The target was a DUF2835 family protein from Pokkaliibacter.

Target sequence: MFRDGQYGLTTFSIAGEDAVNVVEYRFSLNIPQDELMRMYRGQARFLRVRTDSGIVLQLGVDKLRPLVGHSGIQGRFVLRTDMNNGFISLLRE

Starting nanobody sequence: QVQLQESGGGLVQAGGSLRLSCAASGRTSGTASMGWFRQAPGKEREFVAAINTVAGGTKYVDSVKGRFTISRDNSKNTVYLEMNSLKPEDTAVYYCGAAQVLNINFWKPEHFDYWGQGTQVTVSS

Modelled complex:
């Protein structure tokens, strides 16, 4: 994404200050059900996700399982990690 | 498009310290993380430490926690590995890697896009 549209790249990161150990990454997902099934059947282990700041995350596909709905996965999400890039939560925003 | 050059390796007695440097050049703006891996003779390249180049978060393999510290100098596009309390089992070629993606939970060599040539660290008893 480039800065000439709604999808501009930024260098910002959002970090949780009060918890001192939480970093937040925000992004959109639009994964139709058939694509999601192919990911799991194709033995994909990781998904690359572009965040609002332009950083690309590589996240285990197992972390998506609680988010699956009737039409796949759509919406806005927040990934929270500790300061060691350890997964804490991935929730709808 | 990113070139990485390691330096600072050498021979040191057990209990000693070394500081490795990894200078990045080229199109570094797309790099989300940098890290250190090591490879001992006859073994696979293993993760040592990594740093998120944007948020600053760090990750270490358990065997080096408390002894090694990864850091960066944003003005020089350089990442450092401060190695203290070195043990003979730390003997390896240390490679600097850079990735366009930020890996969550773990770091594997296959997920890094660019590599340096390596610098030898030898820890004698």

All structures and binding effects were predicted computationally, and none was measured.

Under A55G, V101M and I104V, the predicted interface became stronger. In the binder's CDR3, V104 kept a backbone hydrogen bond to target Q58 and packing on L59 and F87, but lost L79. M101, like the valine before it, lay against target R48, V56 and Q58. In CDR2, G55 only grazed target V23, where alanine had packed. The pose shifted: binder V54 reached V23, N52 bonded to the target's M83 backbone, and W107 left target N85. No substitution could be credited alone, and all three entered the baseline, the best design so far.

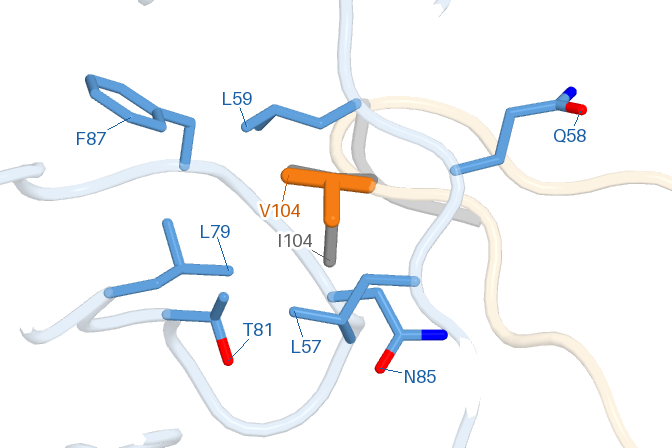
I104V near target L59, L79 and F87, with the old side chain gray, the new one orange and target residues blue. In every panel, a dashed line is a polar contact in that particular model; the text counts only contacts that most of the models share.

The design with T31S, G57D and N105L was predicted to be a far worse binder, and had no reliable pose. Binder T31 and G57 had brushed target I55 and M83, respectively. N105 had hydrogen-bonded to the target's F87 backbone, which a leucine side chain cannot do.

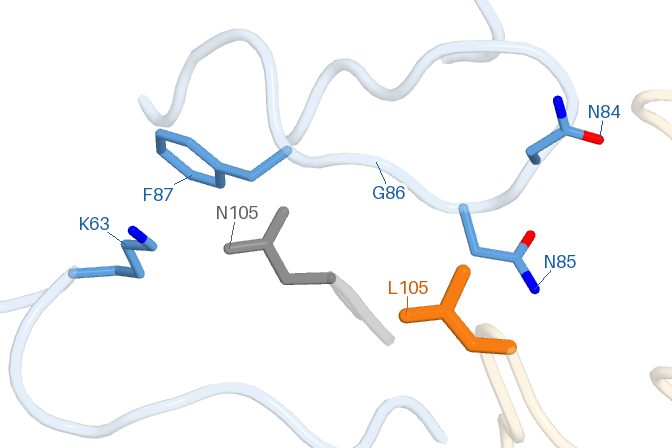
N105L, overlaid on the baseline pose, near target K63, N85 and F87.

With N52S, G57D and N105D, the binder's modelled hold was far looser, and its placement uncertain. The shorter serine may have missed N52's hydrogen bonds to target M83 and N85. G57D, shared with the preceding design, was also suspect.

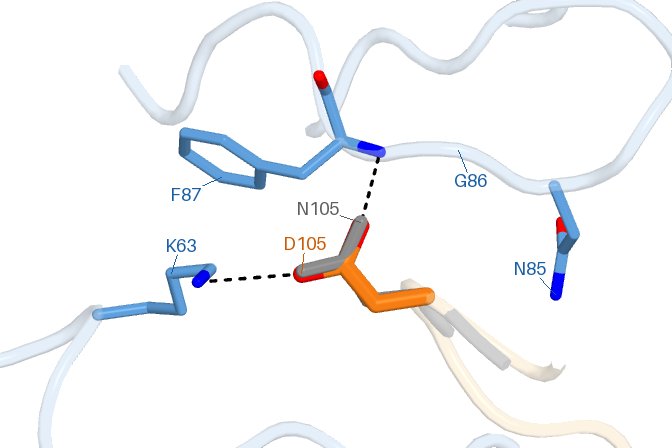
N105D near target K63, N85 and F87.

Predicted affinity improved after V54I, N103Y and N105D. The larger I54 added target I55 to its packing on Y7 and V23, while Y103 traded a hydrogen bond to target Q58 for packing. D105 kept the asparagine's contacts and added a salt bridge to target K63, suggesting that it had not caused the preceding loss. All three were carried forward.

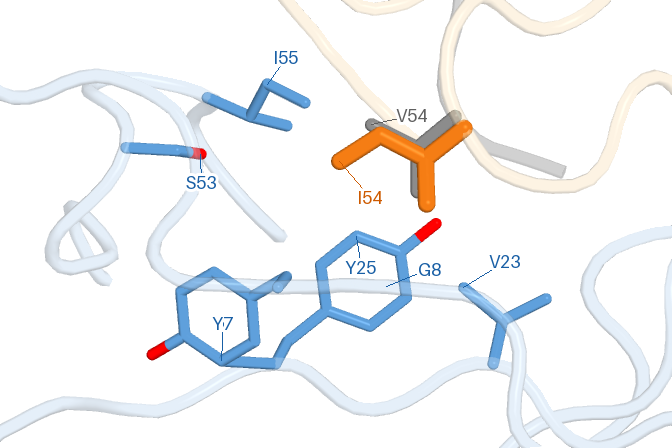
V54I near target Y7, V23 and I55.

Applied to the baseline, S29G, G30P and N52D strongly disfavored predicted binding, leaving no dependable pose. In CDR1, S29 and G30 had lightly touched the target around S53. Proline may have restricted that loop, and aspartate at binder position 52 could not donate a side-chain hydrogen bond to the target's M83 backbone.

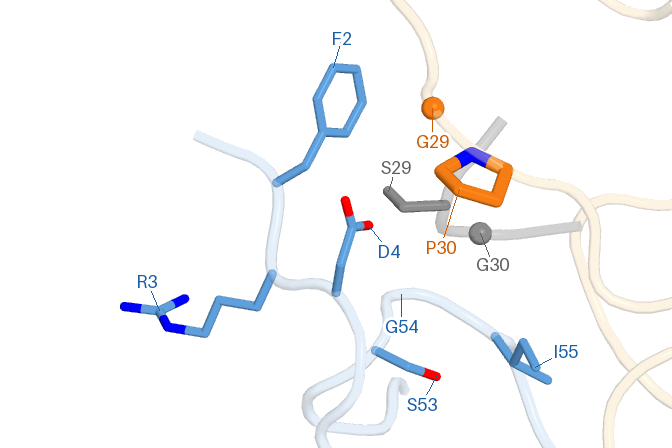
G30P and S29G, overlaid on the baseline pose, near target S53, G54 and I55.

Under R27K, S29G and G55D, computed binding was far worse, and the complex was not confidently modelled. Binder R27 had made no steady contact, and S29 only a faint one. G55 had sat close to target L9, V23 and M83, a nonpolar patch probably ill suited to a carboxylate.

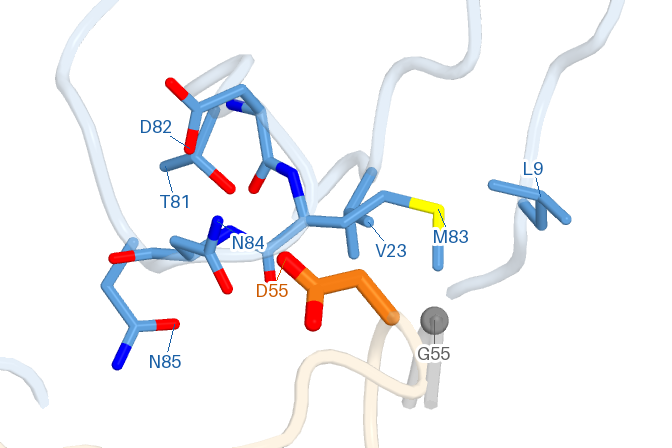
G55D, overlaid on the baseline pose, near target L9, V23 and M83.

With Y103N and H111D, the modelled interface became stronger. Restoring N103 recovered its hydrogen bond to target Q58, and binder F106 gained packing on F46, although Q100 stopped packing on target V56. Neither residue at binder position 111 had a steady contact, so the contacts explained no role for H111D. This design became the baseline.

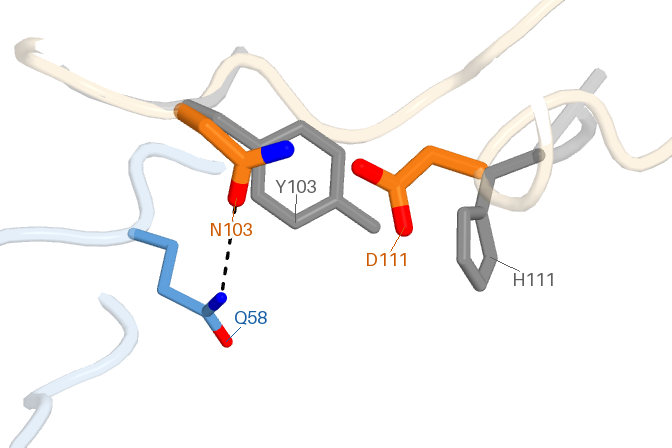
Y103N and H111D, shown with target Q58.

T31F, T53F and L102P gave what was expected to be a far worse binder, with no trustworthy pose. Binder L102 had packed on target Y25, L57 and N85 and formed backbone hydrogen bonds with strand residues V56 and Q58. Proline lacks a backbone NH and probably broke that pairing. Both phenylalanines also added bulk where threonines had grazed target I55.

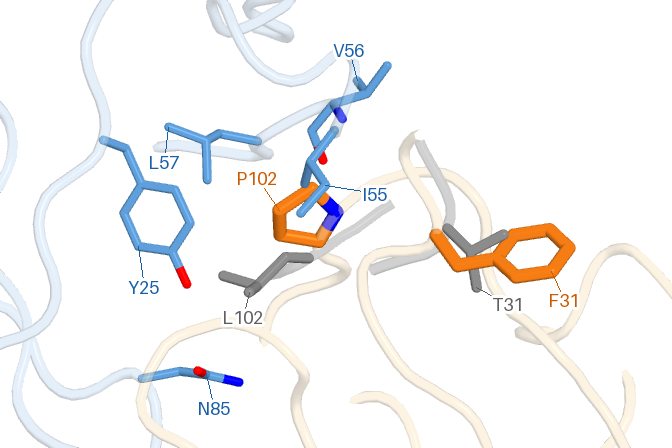
L102P and T31F, overlaid on the baseline pose, near target Y25, I55, V56 and L57.

After N52T, M101V and V104I, the predicted hold on the target was looser. T52 lost the hydrogen bonds to target M83 and N85, V101 no longer reached target R48, and binder Q100 lost its backbone bond to V56. I104 added packing on target L79 and T81, which evidently did not compensate.

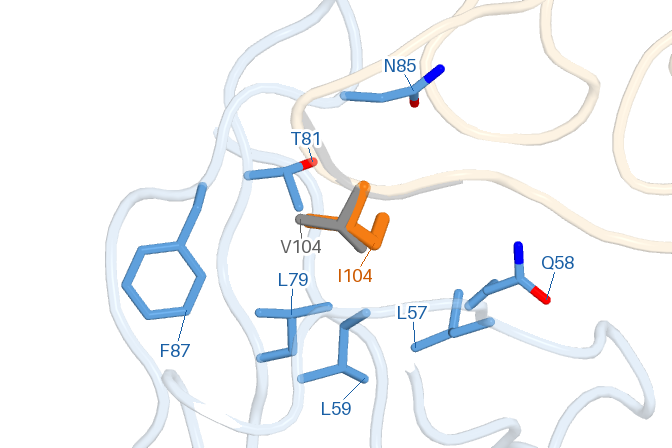
V104I near target L59, L79, T81 and F87.

Computed affinity was greatly reduced after I54W and L102Q, and no pose could be assigned with confidence. Tryptophan may have been too large for the site of binder I54 against target Y7, V23 and I55. Glutamine placed a polar amide where leucine had covered target Y25 and L57.

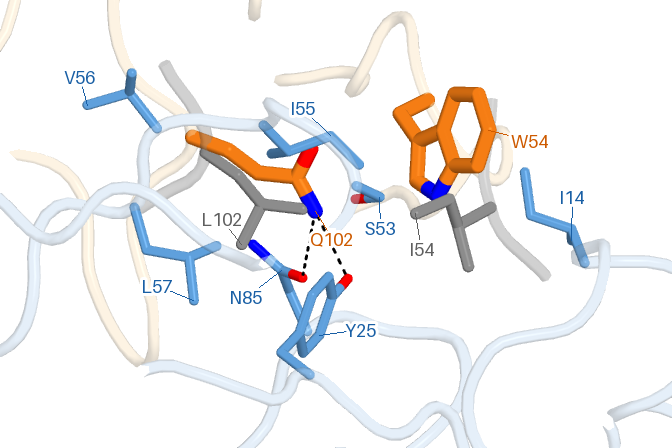
L102Q and I54W near target Y25, I55 and L57.

Introduced into the baseline, S29T, T31R and F106L were predicted to disfavor binding heavily, and the pose was uncertain. Binder S29 had lacked steady contacts, but F106 had rested on target F46, an aromatic pairing that leucine could not reproduce. The long, charged R31 may also have fitted poorly beside target I55.

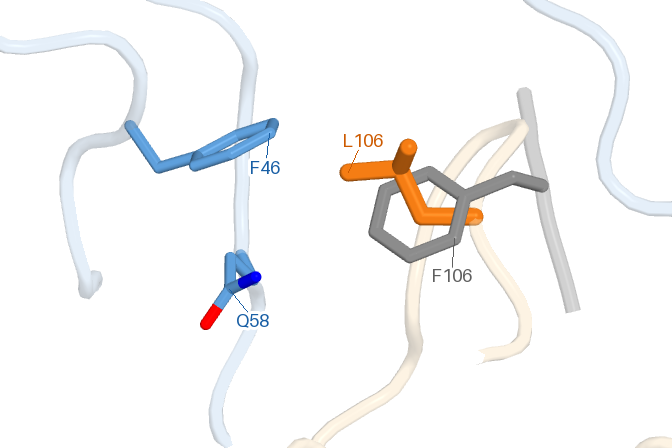
F106L near target F46 and Q58.

Under A32Y and G57K, modelled binding was far worse, with no reliable placement. Binder A32 had packed on target I55, and G57 had skimmed M83. Much larger side chains at these positions may have crowded the interface.

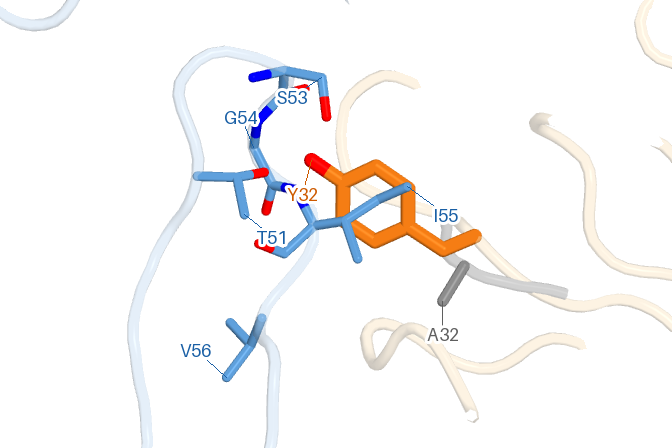
A32Y, overlaid on the baseline pose, near target G54, I55 and V56.

With G30E and D105W, the predicted interface became far weaker and its geometry uncertain. Tryptophan removed the charge that had paired binder D105 with target K63. Glutamate added bulk and charge where G30 had lightly met target S53, G54 and I55.

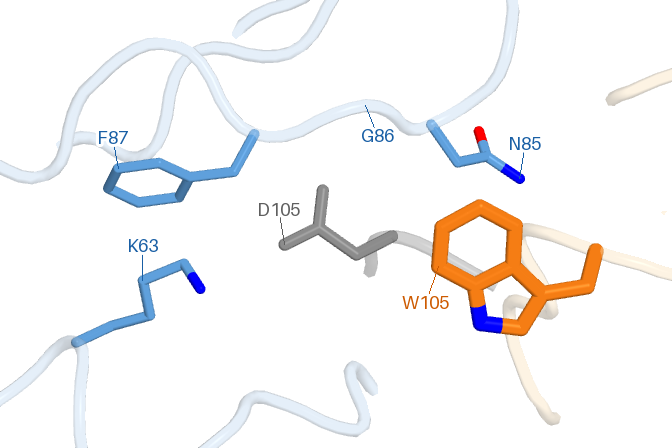
D105W, overlaid on the baseline pose, near target K63, N85 and F87.

The design carrying N52T, T58I and N103Y was computed to be a far worse binder. T52 again lost the hydrogen bonds to target M83 and N85, and Y103 again exchanged its bond to Q58 for packing. I58 gave up a slight contact with target N84. Elsewhere, binder A32 left target I55, while W107 gained N85. The lost hydrogen bonds were a plausible cause, although Y103 had been tolerated earlier.

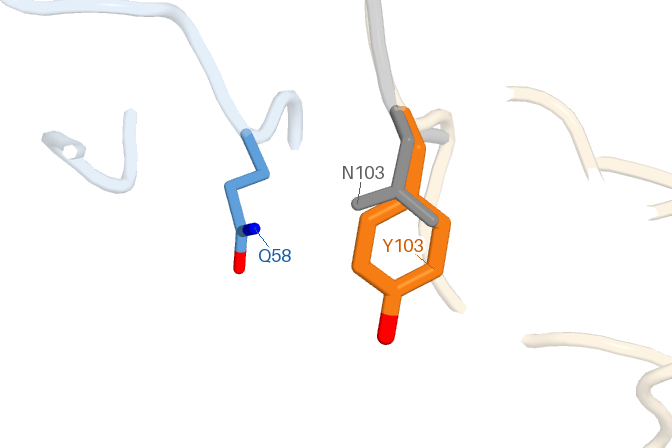
N103Y beside target Q58.

T58R, V104I and D105E left the predicted hold far looser, without a dependable pose. Glutamate kept the charge of binder D105, but its extra length may have disturbed the bonds to target K63 and the F87 backbone. Isoleucine had fitted at position 104 before, and T58 had only grazed target N84, so the contacts did not settle the cause.

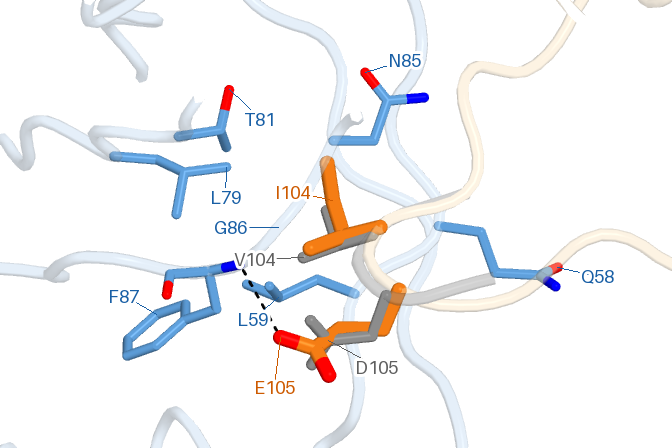
V104I and D105E near target L59, L79, N85 and F87.

Expected affinity fell sharply after M101V, L102Q and V104I, and the binder could not be reliably placed. M101V and V104I had previously appeared together with the pose intact. This pointed to L102Q and the likely loss of nonpolar packing on target Y25 and L57.

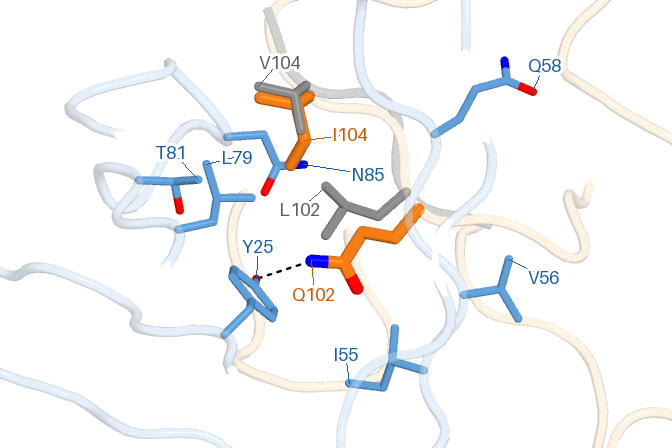
L102Q and V104I near target Y25, Q58 and L79.

Applied to the baseline, I54Y, G56L and V104H strongly disfavored computed binding and yielded no credible pose. Histidine put a polar ring where binder V104 had packed on target L59 and F87. Tyrosine and leucine enlarged CDR2 near target V23 and M83, possibly beyond the space available.

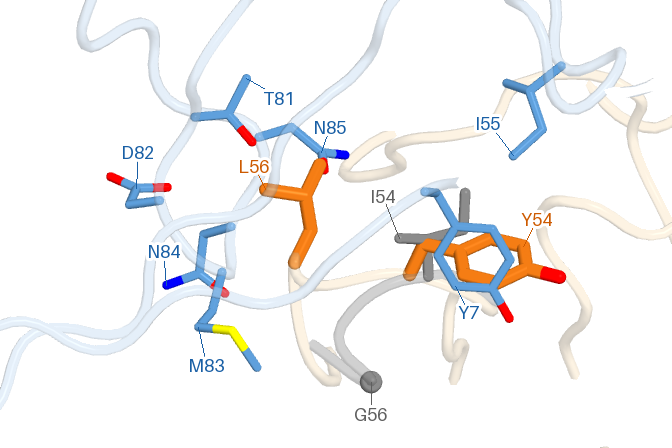
I54Y and G56L, overlaid on the baseline pose, near target Y7, I55 and M83.

The best design overall carried V54I, A55G, V101M, I104V, N105D and H111D, with position 103 returned to asparagine. It was predicted to bind far better than the starting nanobody, and its interface was modelled with moderate confidence.

Final sequence: QVQLQESGGGLVQAGGSLRLSCAASGRTSGTASMGWFRQAPGKEREFVAAINTIGGGTKYVDSVKGRFTISRDNSKNTVYLEMNSLKPEDTAVYYCGAAQMLNVDFWKPEDFDYWGQGTQVTVSS

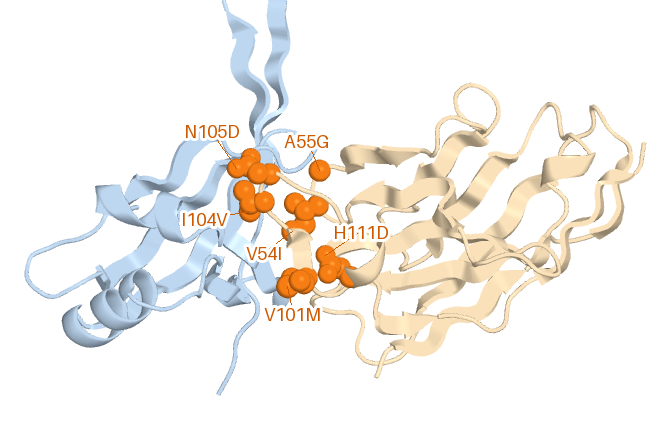
The final complex, with the target pale blue, the binder pale orange and side chains that differ from the start as orange spheres.

The predictions favored a CDR3 whose backbone, at Q100, L102 and V104, paired with the target strand at V56 and Q58. Nonpolar side chains supported it: M101 on target R48 and V56, L102 on Y25 and L57, V104 on L59 and F87, and F106 on F46. The preferred polar residues were short, with binder N103 bonding to target Q58 and D105 to K63 and the F87 backbone. In CDR2, the models favored N52 for hydrogen bonds to target M83 and N85, and an aliphatic I54 against Y7, V23 and I55.

Because substitutions were always made in groups, individual liabilities remained inferences. The predictions argued against replacing binder N52, and against proline or glutamine at 102, histidine at 104, aromatics at 54, and leucine, tryptophan or glutamate at 105. They also favored keeping binder positions 30 to 32 and 55 to 57 small and uncharged.